# Editing a minibinder against a SpoIIAA-like protein

The target was a SpoIIAA-like protein from Dokdonia: MVLDYDLADNTIAYVFDGPMDATTIEALRHQIERKLEIHNRINVYLEDRGVEYFTLYSVIVGIIFPLQHHKRFNRVAMVTDRSWIHLLSAINNQFISGEIRNYTSEKRVEAMQWVSKS

The starting binder was: PPPPPEAVDAAVEAFIPLLEAMLEEVRESDDEEEKESEEENDRRVERLLARINRLARGVPRVVRAMDS

Predicted structure:
């Protein structure tokens, strides 16, 4: 898989494997905001690679932040095996102007290919 | 098809304060997350998202003429 060095400048890939808490979500927010200073719309690849636990705070912030930038996303790939991802997508699809797709971990390469084909 | 930008802007403006009010509410709940199993954590997240989805459906969409 050739993820790290093939991404266009308007595309962010972020992989999570520790706690999803305030520190982690703020780091992601910072990275996205830096890209939005340069690009009107960005592609985002997010992968849950065995997150230890999710704080409810981080989940809510993870909904608020995309809403604040709801016109600024093009393709968003969410890679996770969590069953509740369909609820998150149902919420996001009501407000976010870009295209959001969920992928299982088995399909992470497909997710990256899709998000990278701007 | 996605709704027009004006309808989405109004919905987002109404929805964000509801979500912000929930942030303070969940701080105490989060204090217990370090002790729970992965399955318990997933159930808590699922319950939160179901509640948020219900709130999202109640948000006014003043100019949603194309909603089907």
């Amino acid at each position: 898989m050739v993820l790290d060095y093939d991404l266009a400048d308007n595309t962010i890939a972020y992989v999570f494997d520790g706690p999803m808490d305030a520190t982690t979500i703020e780091a992601l927010r910072h990275q996205i905001e830096r890209k939005l200073e340069i690009h009107n719309r960005i592609n985002v690849y997010l992968e849950d690679r065995g997150v230890e636990y999710f704080t409810l705070y981080s989940v809510i912030v993870g909904i608020i932040f995309p809403l604040q930038h709801h016109k600024r996303f093009n393709r968003v790939a969410m890679v996770t095996d969590r069953s509740w991802i369909h609820l998150l997508s149902a919420i996001n699809n009501q407000f976010i102007s870009g295209e959001i797709r969920n992928y299982t971990s088995e399909k992470r390469v497909e997710a990256m290919q899709w998000v990278s084909k701007s | 098809p996605p709704p027009p930008p004006e309808a989405v802007d109004a919905a987002v403006e109404a929805f964000i304060p509801l979500l912000e009010a929930m942030l303070e509410e969940v701080r105490e709940s989060d204090d217990e997350e370090e002790k729970e199993s992965e399955e318990e954590n997933d159930r808590r997240v699922e319950r939160l998202l179901a509640r948020i989805n219900r709130l999202a459906r109640g948000v006014p969409r003043v100019v949603r003429a194309m909603d089907s």

Every structure and outcome here was predicted by computer, and none was measured in a laboratory.

## V45P/E46Q

The starting binder served as the template, the running best on which each candidate was built. In its second helix, Val45 touched target Val59 and Trp84, and Glu46 also met Trp84. The candidate came out behind in the prediction. Both new residues reached Trp84, but Pro45 lost Val59, and hydrogen bonds to target Phe54 and Gln94 disappeared. Proline probably distorted the helix.

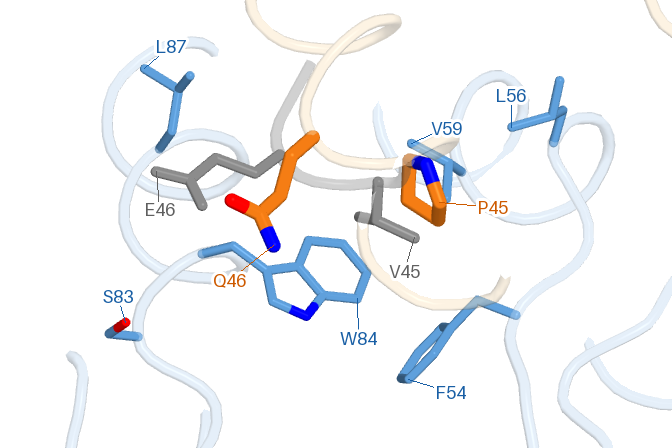
V45P/E46Q near target Val59 and Trp84, with old side chains gray, new ones orange and target residues blue. Dashes in these pictures mark polar contacts in a single prediction; the discussion ignores those that don't recur across predictions.

## L19F/V45T

Binder Leu19, in the first helix, rested against target Ile64, and Val45 against target Val59 and Trp84. These edits were expected to reduce affinity sharply. Thr45 kept both partners and Phe19 added target Ile63 and Leu67, but binder Phe15 and Ile16 lost Leu67. The ring may have crowded its neighbors, while threonine brought a hydroxyl into nonpolar surroundings.

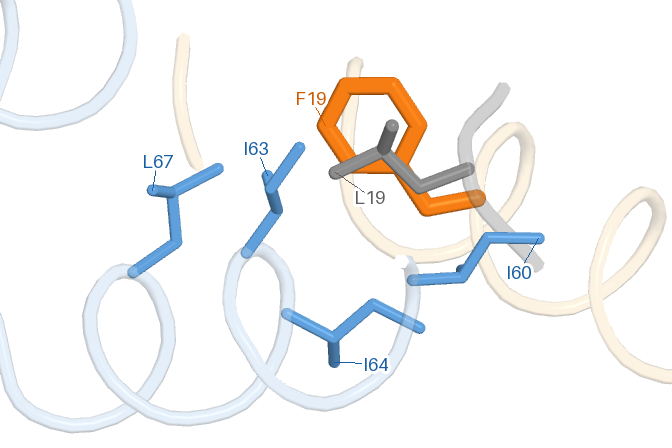
L19F beside target Ile63, Ile64 and Leu67.

## I16A/N41S

Binder Ile16 touched target Leu67 and Gln68. In the second helix, Asn41 met target Tyr53 and hydrogen-bonded to the backbone of Phe54. This candidate was a far poorer predicted binder. It could not be placed reliably, though shortening both side chains plausibly weakened separate anchors.

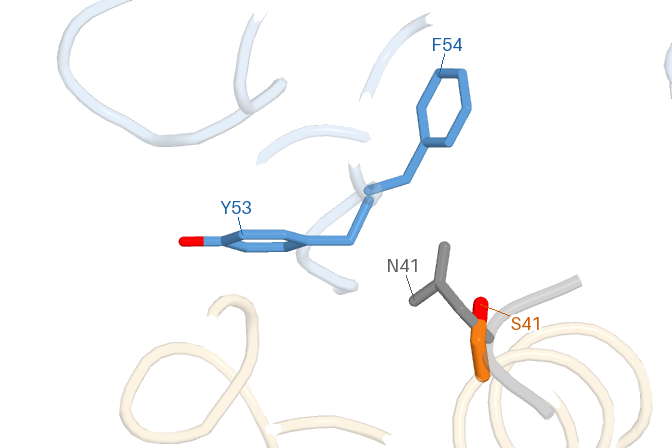
N41S, overlaid on the template's pose, near target Tyr53 and Phe54.

## P3L/V26A

Binder Pro3, in a loop, had no lasting partner, while Val26, in the first helix, touched target Leu56, Tyr57 and Ile60. The candidate was predicted to bind more tightly and became the template. Leu3 grazed target Gln94 and Phe95, Ala26 retained only Leu56, and binder Arg27 reached Tyr57. Alanine may have let the helix settle better, but neither edit was tested alone.

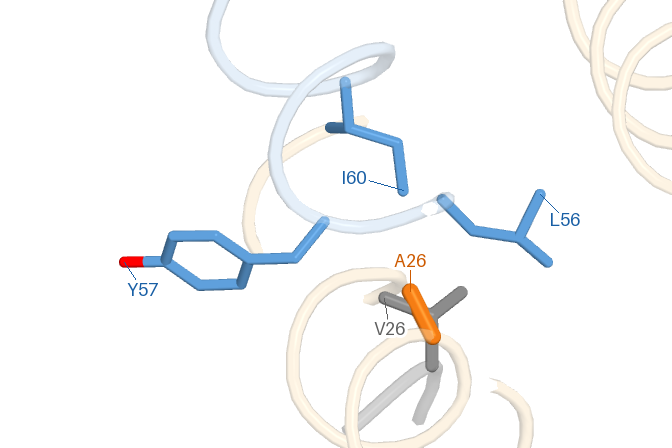
V26A beside target Leu56, Tyr57 and Ile60.

## M22L/E34A

Binder Met22 only brushed target Ile60, and Glu34, in a loop, made no consistent contact. Predicted affinity was essentially unchanged, and the template stayed. Leu22 and Ala34 remained just as peripheral, which probably explained the tolerance.

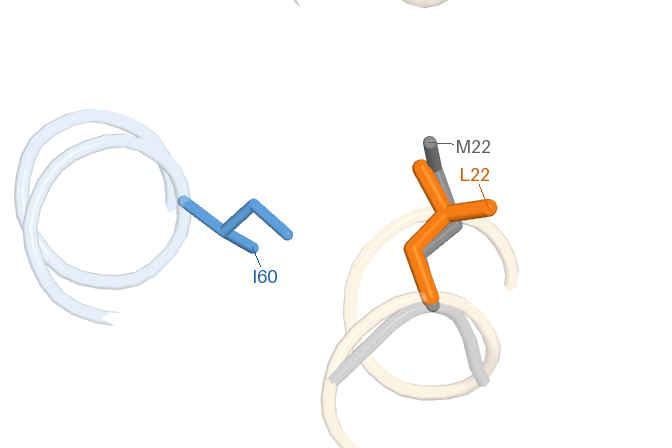
M22L next to target Ile60.

## E20R/N53D

Glu20, in the binder's first helix, skimmed target Ile64, and Asn53, in the second, lay against target Ile91. The candidate fell far behind in the prediction. No dependable arrangement emerged to show why. Both edits changed charge, and aspartate might have been costly beside nonpolar Ile91.

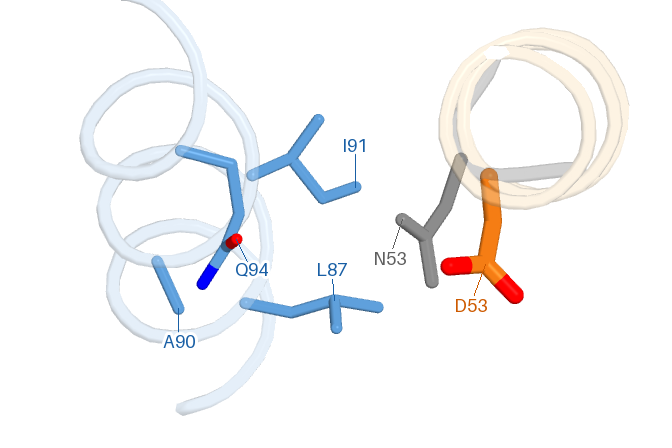
N53D near target Leu87, Ile91 and Gln94.

## L23I/N41L

Binder Leu23, in the first helix, contacted target Tyr57 and Ile60, while Asn41 bonded to the target's Phe54 backbone. Much weaker binding was predicted. The binder's placement was uncertain, but a leucine side chain cannot make that hydrogen bond, and isoleucine's branching near the backbone may have fitted poorly.

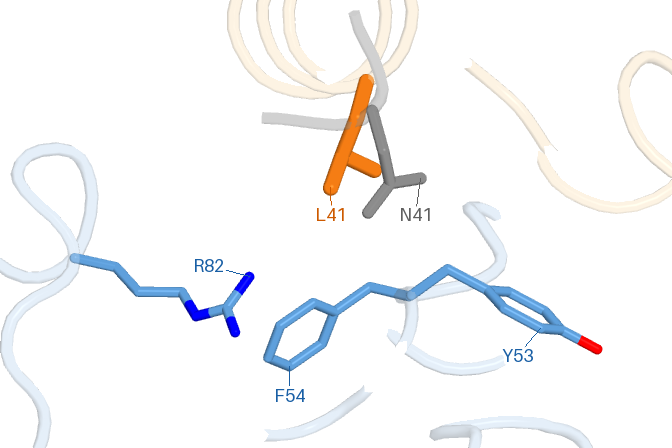
N41L, overlaid on the template's pose, near target Tyr53, Phe54 and Arg82.

## V45I/L49I

Binder Val45 and Leu49 shared target Val59 and Trp84, with Leu49 also touching target Leu87 and Leu88. The candidate came out about level in the prediction and was not kept. The isoleucines preserved these contacts, and Ile45 added target Phe54. This patch apparently accepted similar aliphatic shapes without rewarding the extra contact.

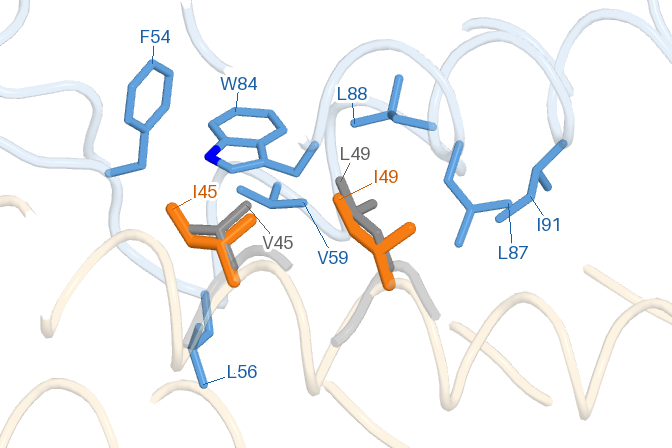
V45I/L49I among target Phe54, Val59, Trp84 and Leu88.

## R27T/D30S

Binder Arg27 leaned on target Tyr57, and Asp30 touched target Thr55 and hydrogen-bonded to the backbone of Leu56 and Tyr57. The pair was expected to reduce affinity. Thr27 hardly reached Tyr57, and Ser30 had no stable partner. Serine was probably too short to replace aspartate, whose carboxylate suits exposed backbone NH groups.

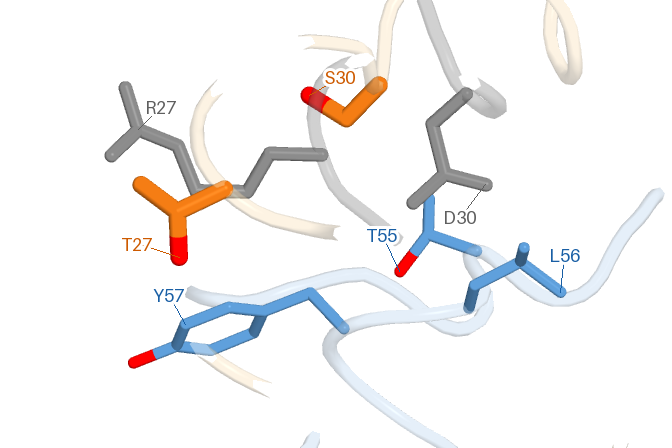
R27T/D30S beside target Thr55, Leu56 and Tyr57.

## L19Y/A26D

Binder Leu19 met target Ile64, and binder Ala26 met target Leu56. This candidate was predicted to bind far more weakly. Its modelled position was unreliable, but a bulky ring and a negative charge may both have been unwelcome against these aliphatic partners.

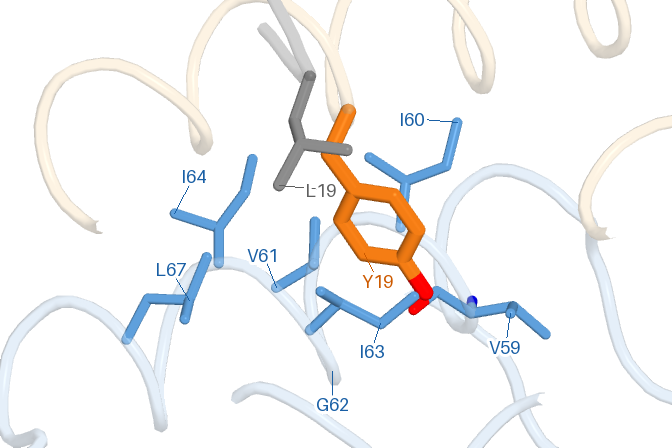
L19Y, overlaid on the template's pose, near target Ile63, Ile64 and Leu67.

## L23M/R44P

Binder Leu23 sat against target Tyr57 and Ile60, and Arg44, in the second helix, against target Leu56. The result was a much poorer predicted binder. No trustworthy complex was obtained. Proline, which lacks the backbone NH that a helix uses, was a plausible cause, although methionine could have contributed.

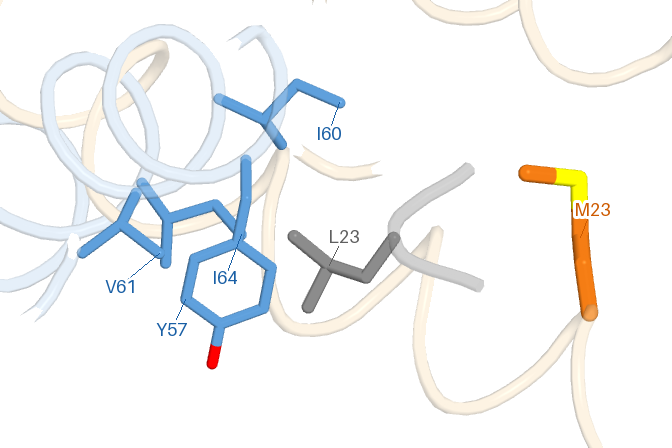
L23M, overlaid on the template's pose, near target Tyr57 and Ile60.

## R44M/L48V

Binder Arg44 touched target Leu56, while Leu48, a turn along, spanned target Leu56, Val59 and Ile60. The prediction put this candidate behind the template. Both new residues held Leu56, but Val48 lost Val59 and Ile60, suggesting that valine underfilled this hydrophobic space.

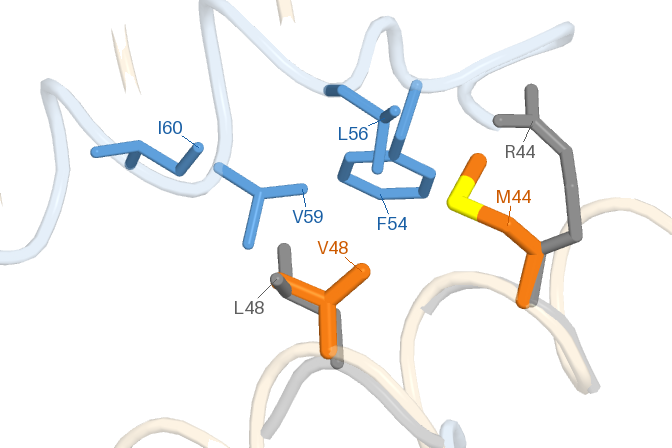
R44M/L48V facing target Leu56, Val59 and Ile60.

## V12I/N41A

Binder Val12 nestled among target Leu67, His70 and Phe95, and binder Asn41 engaged target Tyr53 and Phe54. Affinity was expected to drop. Ile12 kept its partners, but nearby binder Val8 lost His70 and Ala11 lost Phe95, while Ala41 made no lasting contact. Either crowding around Ile12 or the missing hydrogen bond to Phe54 could have been responsible.

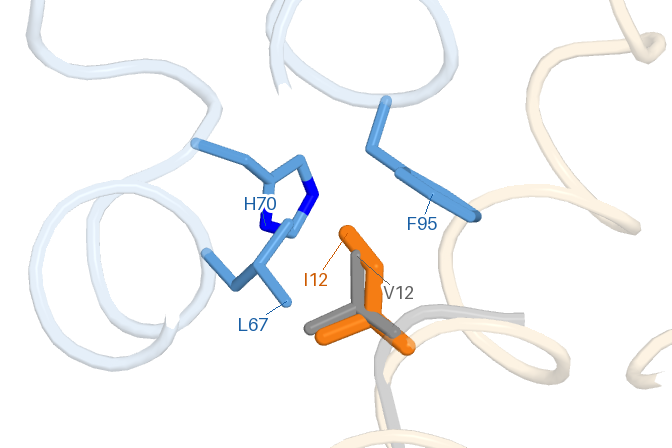
V12I among target Leu67, His70 and Phe95.

## D42Q/E46V

Binder Asp42 formed a salt bridge with target Arg82 and a hydrogen bond with target Trp84, which binder Glu46 also touched. Predicted binding stayed about the same, and the template was retained. Gln42 and Val46 still lay against Trp84, although that hydrogen bond and the Arg82 bridges from binder positions 38 and 42 were gone. These polar links apparently added little, perhaps because water competed for them.

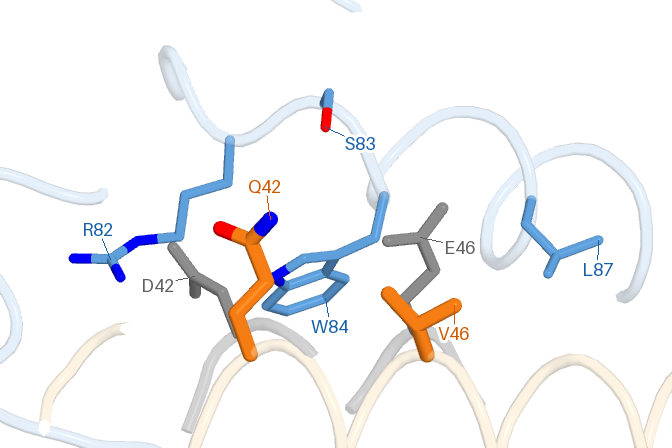
D42Q/E46V beside target Arg82 and Trp84.

## M22L/P60I

Binder Met22 lightly touched target Ile60, and binder Pro60, late in the second helix, had no regular partner. The edits were expected to enhance affinity, and this candidate became the template. Leu22 remained marginal, while the binder's new Ile60 lay against target Gln94 and Phe95. Since M22L/E34A had changed little, P60I seemed the likelier contributor, possibly by adding nonpolar contact and steadying the helix.

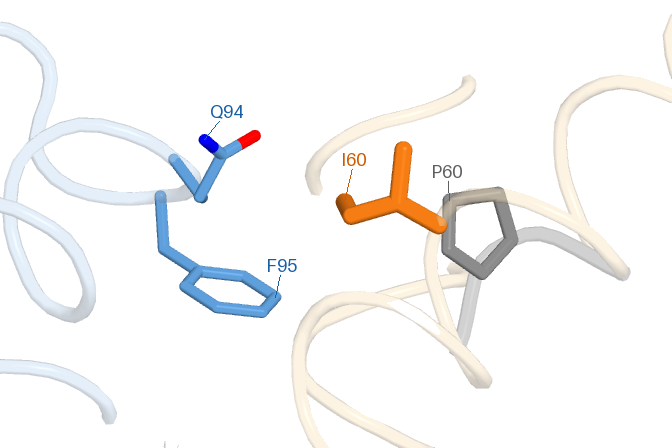
P60I next to target Gln94 and Phe95.

## L23H/A26T

Binder Leu23 contacted target Tyr57 and Ile60, and binder Ala26 contacted target Leu56. This candidate came out far behind in the prediction. His23 and Thr26 kept those partners, but binder Arg27 lost Tyr57. Polar groups probably suited this hydrophobic surface poorly, even where they could reach it.

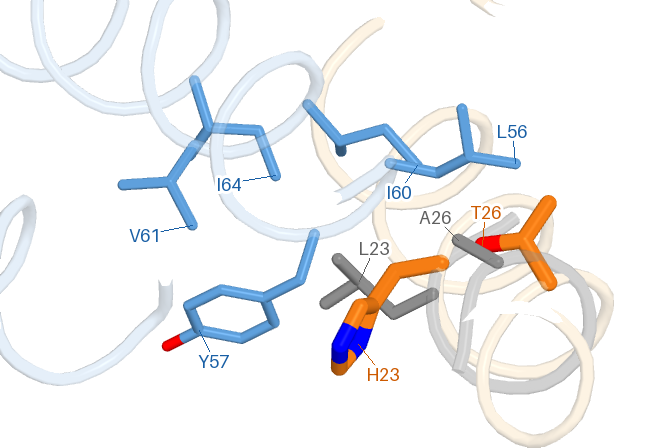
L23H/A26T facing target Leu56, Tyr57 and Ile60.

## R27Y/A56I

Binder Arg27 rested on target Tyr57, and Ala56, in the second helix, on target Phe95. The candidate was predicted to bind more weakly. Tyr27 lost its hold on the target. Ile56 added target Ile91, but binder Phe15 lost Ile91 and binder Ile60 lost Phe95, so the larger side chain may have displaced its neighbors.

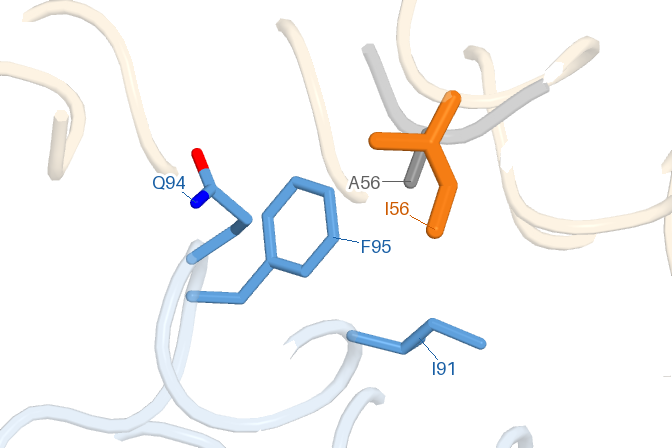
A56I near target Ile91, Gln94 and Phe95.

## P3L/M22L/V26A/P60I

The best design carried these edits and was a far better predicted binder than the start: PPLPPEAVDAAVEAFIPLLEALLEEARESDDEEEKESEEENDRRVERLLARINRLARGVIRVVRAMDS

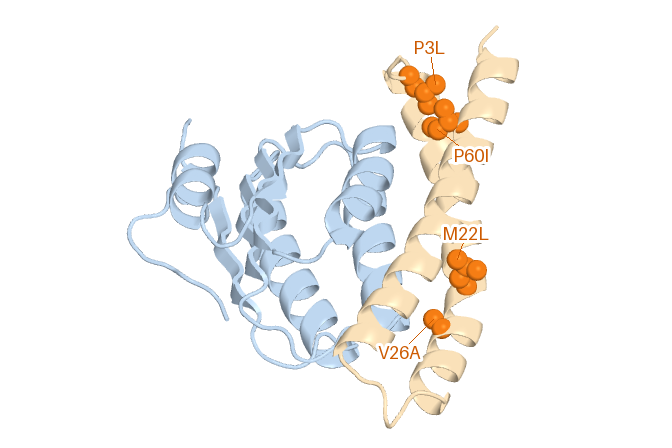
The final complex, with the target pale blue, the binder pale orange and the P3L/M22L/V26A/P60I side chains as orange spheres.

## What the predictions favored

The predictions favored two helices presenting a closely fitted hydrophobic face. Binder Val12, Phe15, Ile16, Leu19 and Leu23 covered target Tyr57, Ile60, Ile64, Leu67 and Phe95, while binder Val45, Leu48, Leu49 and Ile52 covered target Val59, Ile63, Trp84 and Ile91. The preferred binder had leucine at 19, 23 and 48, small alanine at 26 and 56, and isoleucine at 60. Positions 45 and 49 also tolerated isoleucine.

Among polar residues, the predictions favored keeping binder Asp30 and Asn41, which hydrogen-bonded to the target's backbone, and Arg27 against target Tyr57. Salt bridges to target Arg82 appeared dispensable.

Because edits came in pairs, these preferences remained inferences. The changes to avoid appeared to be proline within the helices, aromatic bulk at binder position 19, polar or charged groups against the hydrophobic surface, and shortening the side chains that reached the target's backbone.